The target is dihydroneopterin aldolase.

Target sequence: MSTSHSEAIEALLSTGGSASSLFLEGAIRHVDVGVHEHEQGSLQRVMFDIHVVVDDSRPSNDSIDQVLDYEYLVYSLDRVVAMNRPSLLETLVTRLMDEVIAPAEVLAASVSVSKLDVTDDDSRLGCTLTRVK

Starting antibody Fv, numbered sequentially along each chain: VH: DVQLQESGPSLVKPSQTLSLTCSVTGDSITSRFWSWIRKFPGNRLEYMGFVSFSGKTYYNPSLKSRISITRDTSKNQYYLDLNSVTTEDTATYYCANLFLEYWGQGTLVTVSA VL: DIVLTQSPATLSVTPGNSVSLSCRASQSVSEYFHWYQQKSHESPRLLIKYVSQSVSGIPSRFSGSGSGTDFTLSINSVETEDFGMYFCQQDKNRPFTFGGGTKLEIK

The two are predicted to dock like this:
Amino acid sequence: MSTSHSEAIEALLSTGGSASSLFLEGAIRHVDVGVHEHEQGSLQRVMFDIHVVVDDSRPSNDSIDQVLDYEYLVYSLDRVVAMNRPSLLETLVTRLMDEVIAPAEVLAASVSVSKLDVTDDDSRLGCTLTRVK
Amino acid sequence: DVQLQESGPSLVKPSQTLSLTCSVTGDSITSRFWSWIRKFPGNRLEYMGFVSFSGKTYYNPSLKSRISITRDTSKNQYYLDLNSVTTEDTATYYCANLFLEYWGQGTLVTVSA
Amino acid sequence: DIVLTQSPATLSVTPGNSVSLSCRASQSVSEYFHWYQQKSHESPRLLIKYVSQSVSGIPSRFSGSGSGTDFTLSINSVETEDFGMYFCQQDKNRPFTFGGGTKLEIK
């Protein structure tokens, strides 16, 4: 359980409302990222974690085209991965946050990006962004 | 490579339902979001809606009461139904993926009495 | 709805010259902005994605620039095969919208 999930729950508690959460964890993509010469032009394994807190207090007769689900998270990830190569992981995490927090029903989100090919061991290097609307 | 092909009638009478099929090859329709777009006489393009991996839909609010997008995963096809058409629905209809990278060839549908 | 306004409506050019096509959004679309070409009797073709990213199979004479609300498609040394309609498109906010188009024609 990542600290980003705990932070999303804390944001819910501070609003005093009712909400549900959706997540995509451990999604791996091959991404060209980084500033070092040995990183340029080669794809690296990057792991993504996305957690969103969604307002479930909407009326039952709301439009079905506003229903948020796992498919939106996958869409958001693949869209961000398709954009211009970022030099920094922070740029990548910010792009993904901007995408996943955009729907009106999203109250808060936590997004993590980790490079998996940093060293010869199982070390990971990444950053996390948490945002409350 | 992904290919899309629209099919359906070229002439529909007012008040009827316009029904089109998009046949997809080179990919499973459950692996992507799929869209319908139309182009009116005078070169105005309108994004109509999409269907998701699991069959959930989004419709342009301008069409919401009249549009239905469905699919048949066993035939690898998805469909457009536009109800209660008028002559203003005369357009070339295209199927495409969500990111509008792959487009069908388009099919002209004329609505007239 | 985000309105995309393209200018000019028609652009006449002699092959070999360079041109720029303009598109303005009624509010920021960030980088969620794309250019399409449509020749007579053909489907739209993606030319430039995310403001300035090249697309496989598109000649390098096509390039995009801009940010936020103001965007430009540049065609360096127009060829006769480039004549047709050009559309901008945003997918930042639903409904996704297109510009009204610029017709590129021979002078």

All structures and binding effects described here are computed predictions, not measurements.

The first variant combines VL E31Y and VL D91L and is predicted to bind more weakly than its parent, the starting design. In the parent, VL E31 rests against target M83, while VL D91 forms a salt bridge and a backbone hydrogen bond with target R79. Leucine cannot pair with that charge, which may matter here, but the variant has no reliable pose and the edits cannot be separated. Neither is kept.

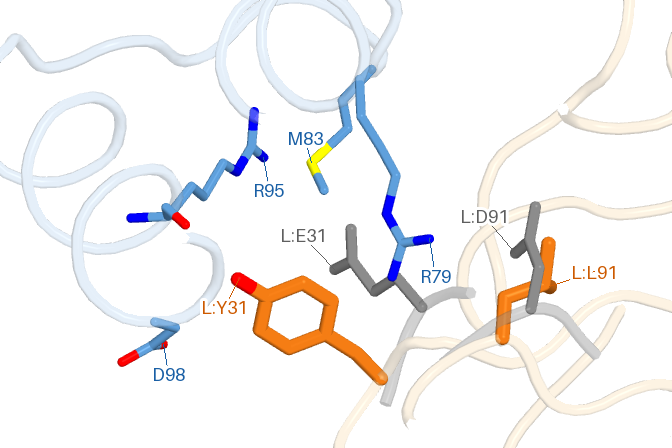
VL E31Y and D91L near target R79, M83 and R95, with old side chains in gray, new ones in orange and target residues in blue. The close-ups each come from a single predicted structure, whose polar contacts are dashed; a bond that most other predictions lack is treated as absent in the text.

For VL Y32G, the predicted effect is negative. The parent's tyrosine lies against target R79 and E99 and hydrogen-bonds to E99. Glycine offers neither a ring nor a hydroxyl, which probably explains why the model finds no convincing placement. The tyrosine stays.

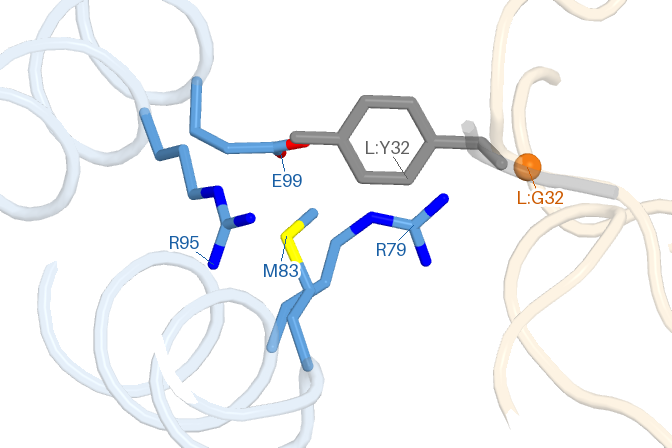
VL Y32G with target R79, M83, R95 and E99.

Pairing VL E31Y with VL Q53Y is predicted to be advantageous. VL Y31 touches target M83, as the glutamate did, and VL Y53 keeps the glutamine's contact with target N84 but leaves M83. The binder shifts: VL Y50 gains a hydrogen bond to target R79, while VH F53 and S54 lose their backbone hydrogen bonds to target E71. An aromatic ring may suit the greasy methionine better than a carboxylate does, though neither edit can be credited alone. This variant becomes the parent.

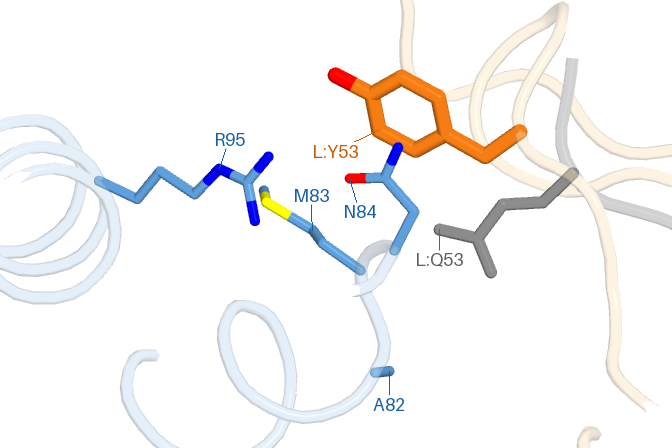
VL Q53Y with target A82, M83, N84 and R95.

VH F33L together with VH E101L is computed to be highly unfavorable. In the parent, VH F33 sits against V74 and Y75 on a target helix, and VH E101 only grazes target A82. The variant cannot be placed with confidence. Losing the ring's broad hydrophobic contact is a plausible cause, although the second edit may contribute. Both are dropped.

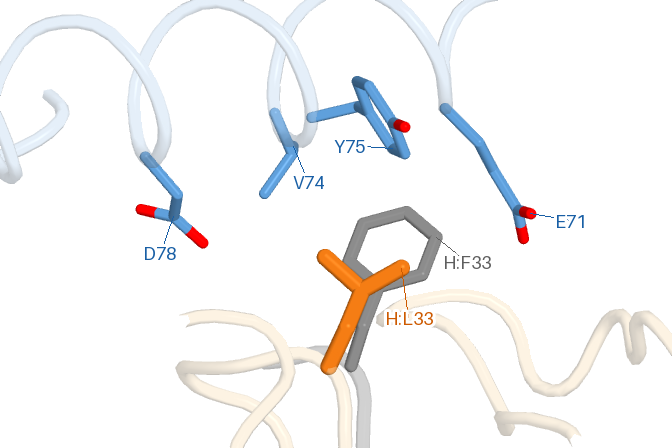
VH F33L laid onto the parent's pose, with target E71, V74, Y75 and D78.

A variant with VH F33L and VL Y53H is predicted to bind far more weakly. It replaces the phenylalanine on target V74 and Y75 and shrinks the ring beside target N84, and no dependable pose emerges. The edit it shares with the previous variant suggests that leucine is a poor substitute at VH 33, though F33L is never tested alone. The parent stands.

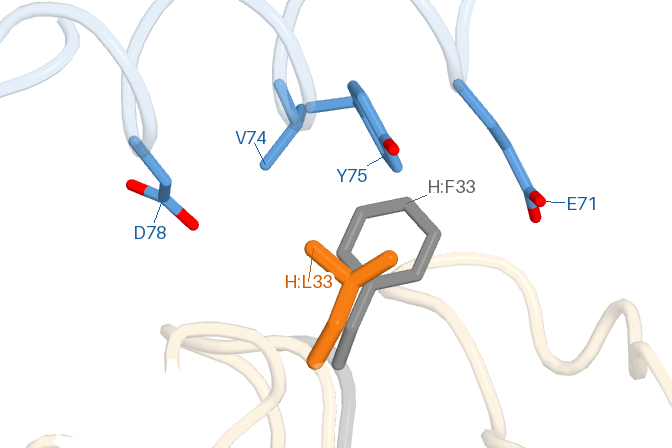
VH F33L in the variant with VL Y53H, overlaid on the parent's pose beside target E71, V74, Y75 and D78.

VH L98Y is predicted to be severely damaging. The parent's leucine, in CDR-H3, nestles against target Y75, whereas the tyrosine variant has no well-defined binding mode. The space may fit a compact aliphatic side chain but not a longer, rigid ring with a polar tip. Leucine is retained.

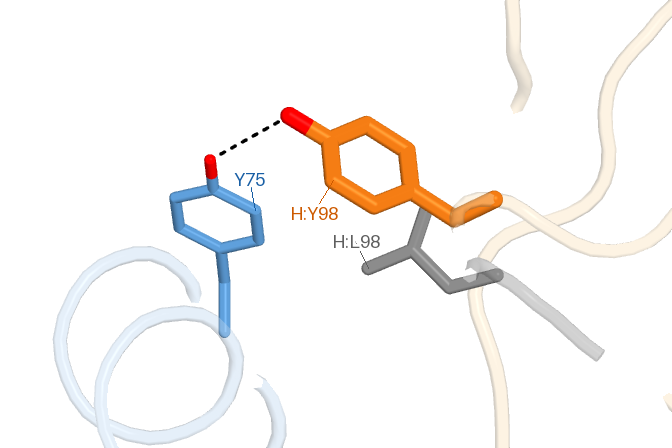
VH L98Y beside target Y75.

With VH R32G, the design is predicted to bind more tightly. The CDR-H1 arginine lies close to target R29, putting like charges together. Glycine makes only a glancing contact with target D78, so the gain probably comes from relieving repulsion. The edit is carried into the new parent.

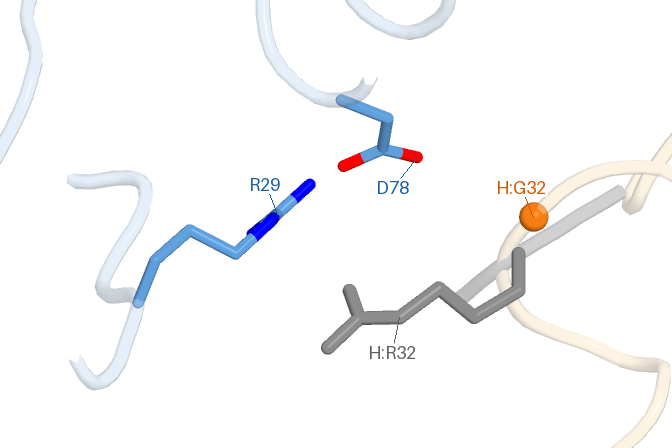
VH R32G with target R29 and D78.

The predicted effect of VL V55A plus VL D91L is strongly negative. VL V55 has no lasting contact with the target, but VL D91 supplies the salt bridge to target R79. The variant's placement is uncertain. Suspicion falls on exchanging the aspartate for leucine in these surroundings, and neither edit is adopted.

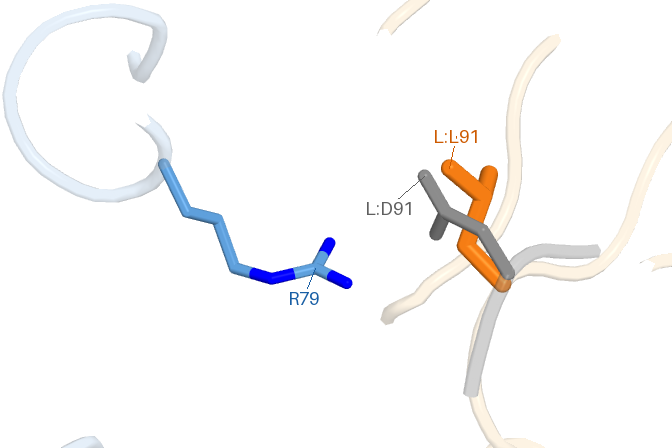
VL D91L superposed on the parent's pose, next to target R79.

VL Y50G is computed to be very unfavorable. The tyrosine hydrogen-bonds to target R79 and lies against R79 and M83, while the glycine merely brushes target N84. The binder moves, and VL D91 loses its salt bridge to R79. VL Y32 trades packing on target E99 for M83, VL Y53 slides from M83 to target R85, and VH S54 regains its backbone hydrogen bond to target E71. These gains apparently fail to offset the looser hold on R79, and the parent is unchanged.

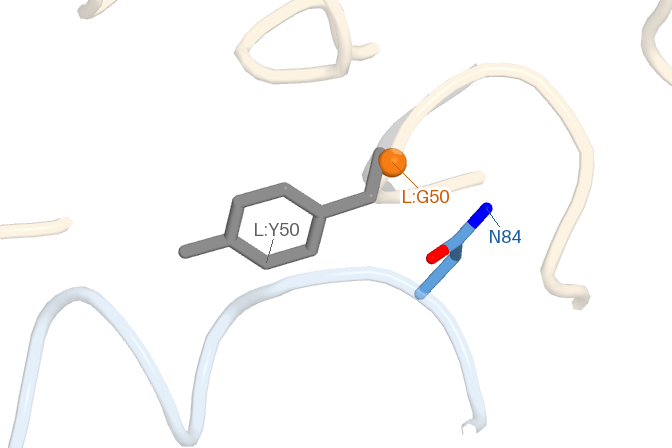
VL Y50G near target N84, with the parent laid onto the variant's pose.

Combining VL Y50E and VL Y53T is predicted to weaken binding greatly. These CDR-L2 tyrosines cover target R79, M83 and N84 in the parent. Glutamate could in principle pair with the arginine, but no credible pose appears, perhaps because so much aromatic surface goes with nothing to compensate. The edits are discarded.

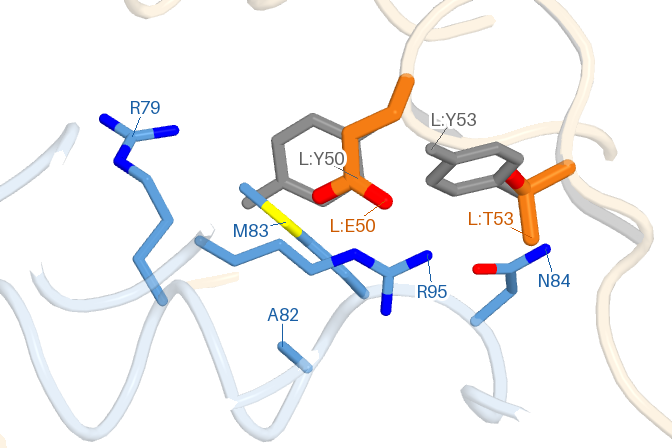
VL Y50E and Y53T laid onto the parent's pose, with target R79, A82, M83 and N84.

VL S54L is predicted to be tolerated, with binding about the same. Neither serine nor leucine holds a steady contact with the target, so the added hydrophobic surface seems to have no partner. The parent keeps its serine.

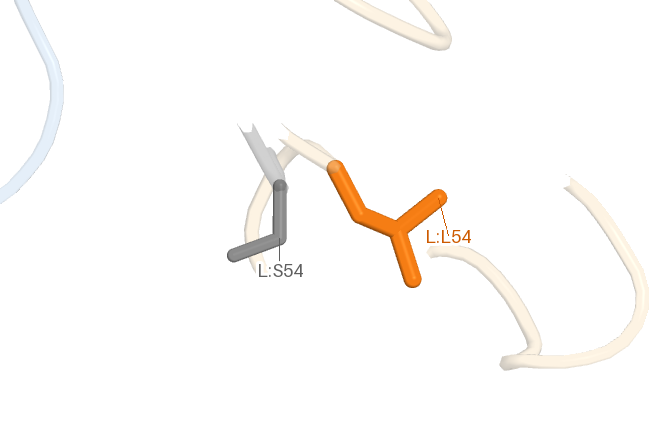
VL S54L, with no target residue close enough to draw.

The variant carrying VL Y32F and VL Y50R is predicted to bind much more weakly. Phenylalanine lacks the hydroxyl available to VL Y32 for its hydrogen bond with target E99. Arginine puts a positive charge where VL Y50 meets target R79. Either could be responsible, and without a trustworthy pose the question stays open. Neither edit is kept.

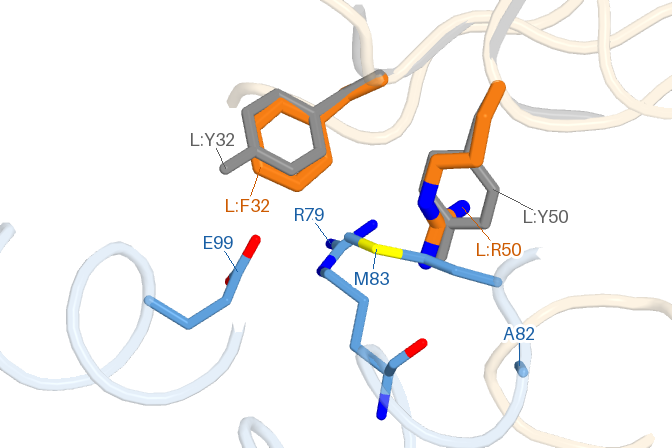
VL Y50R and Y32F overlaid on the parent's pose, with target R79, A82, M83 and E99.

On its own, VL V55A is computed to be neutral. Neither side chain engages the target consistently, and VL Y53 slips off target M83 at no evident cost. This points to D91L as the main liability in their earlier pairing. The parent stays as it is.

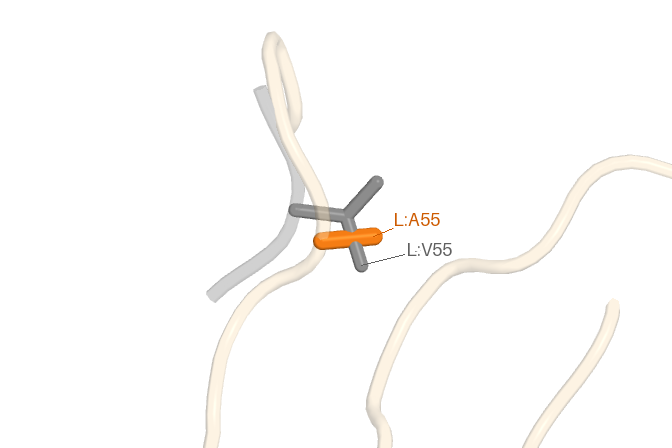
VL V55A, with no target residue within drawing range.

VL Y50G together with VL D91L is predicted to bind more tightly. VL G50 only skims target M83 and R85. VL L91 gives up the salt bridge to target R79, but keeps the backbone hydrogen bond and now packs against M83. As the pose shifts, VH F50 reaches target Y75, VH F99 reaches target A82, and VH S54 recovers its backbone hydrogen bond to target E71. Meanwhile, VL K49 loses a hydrogen bond to the A82 backbone and VL Y53 leaves M83.

Y50G alone and the earlier D91L variants are all predicted to be damaging, so these edits appear to depend on each other. Removing the tyrosine may open an arrangement in which leucine can meet the methionine, a role that aspartate fills poorly. Both edits pass into the new parent.

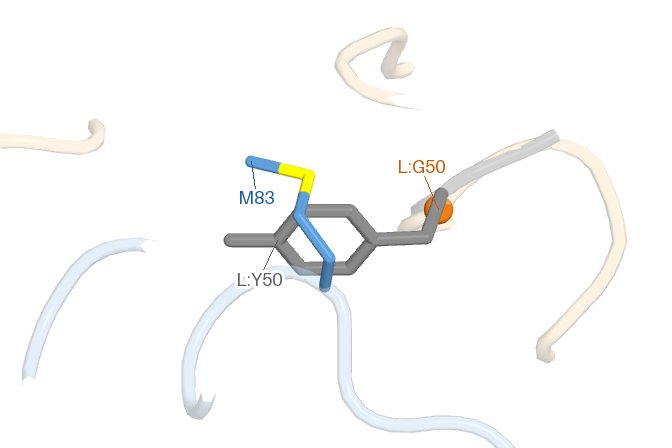
VL Y50G in the variant with D91L, beside target M83, with the parent laid onto the new pose.

VL V55A with VL R94K leaves predicted binding essentially unchanged. VL 55 still has no steady target contact. The lysine settles against target Y75, which the arginine hardly reaches, while VL Y53 loses contact with target P86. The exchange preserves the charge, and the contact changes may offset each other. The edits are not carried forward.

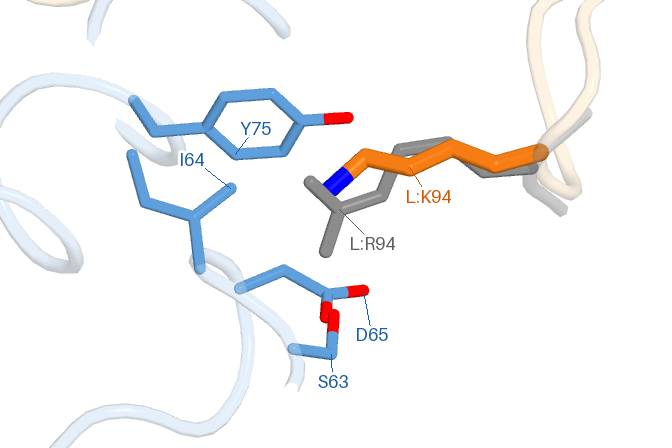
VL R94K with target S63, I64, D65 and Y75.

The best design carries VH R32G and VL E31Y, Y50G, Q53Y and D91L. It is predicted to bind far more tightly than the start, with moderate confidence in the modelled interface.

Final sequence: VH: DVQLQESGPSLVKPSQTLSLTCSVTGDSITSGFWSWIRKFPGNRLEYMGFVSFSGKTYYNPSLKSRISITRDTSKNQYYLDLNSVTTEDTATYYCANLFLEYWGQGTLVTVSA VL: DIVLTQSPATLSVTPGNSVSLSCRASQSVSYYFHWYQQKSHESPRLLIKGVSYSVSGIPSRFSGSGSGTDFTLSINSVETEDFGMYFCQQLKNRPFTFGGGTKLEIK

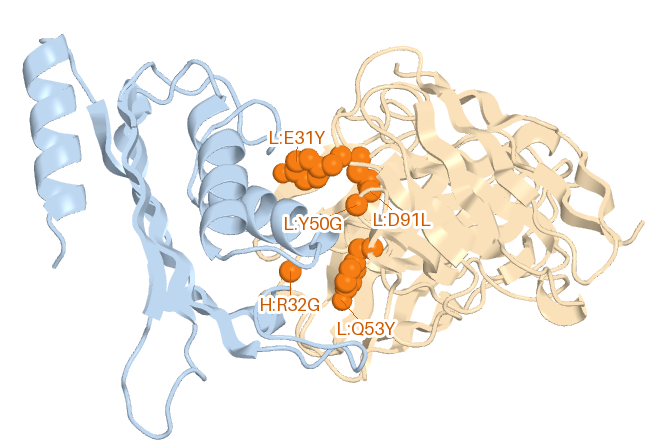
The whole final complex, with the target in pale blue, the binder in pale orange and side chains that differ from the start as orange spheres.

The predictions favor hydrophobic cover of the target's helical face around V74 and Y75, supplied by VH F33, F50, F53, L98 and F99. They favor keeping an aromatic ring at VH 33 and a compact leucine at VH 98. At the acidic edge, VH S52 and S54 hydrogen-bond to target E71 and VH K56 pairs with target D69, although no variant edits these residues.

On the VL side, the predictions favor surrounding target M83 with Y31, Y32, H34 and L91. Tyrosine suits VL 32, where it also hydrogen-bonds to target E99. VL Y53 lies against target R85 and P86 and hydrogen-bonds to target D32. Target R79 is held by packing and by backbone hydrogen bonds from VL L91 and K92, so a salt bridge is dispensable when VL G50 and L91 come together.

The predictions argue against making either of those two edits without the other, stripping VL 32 of its side chain, putting tyrosine at VH 98, or placing a positive charge at VH 32 near target R29. The edits tried at VL 54, 55 and 94 offer no computed gain.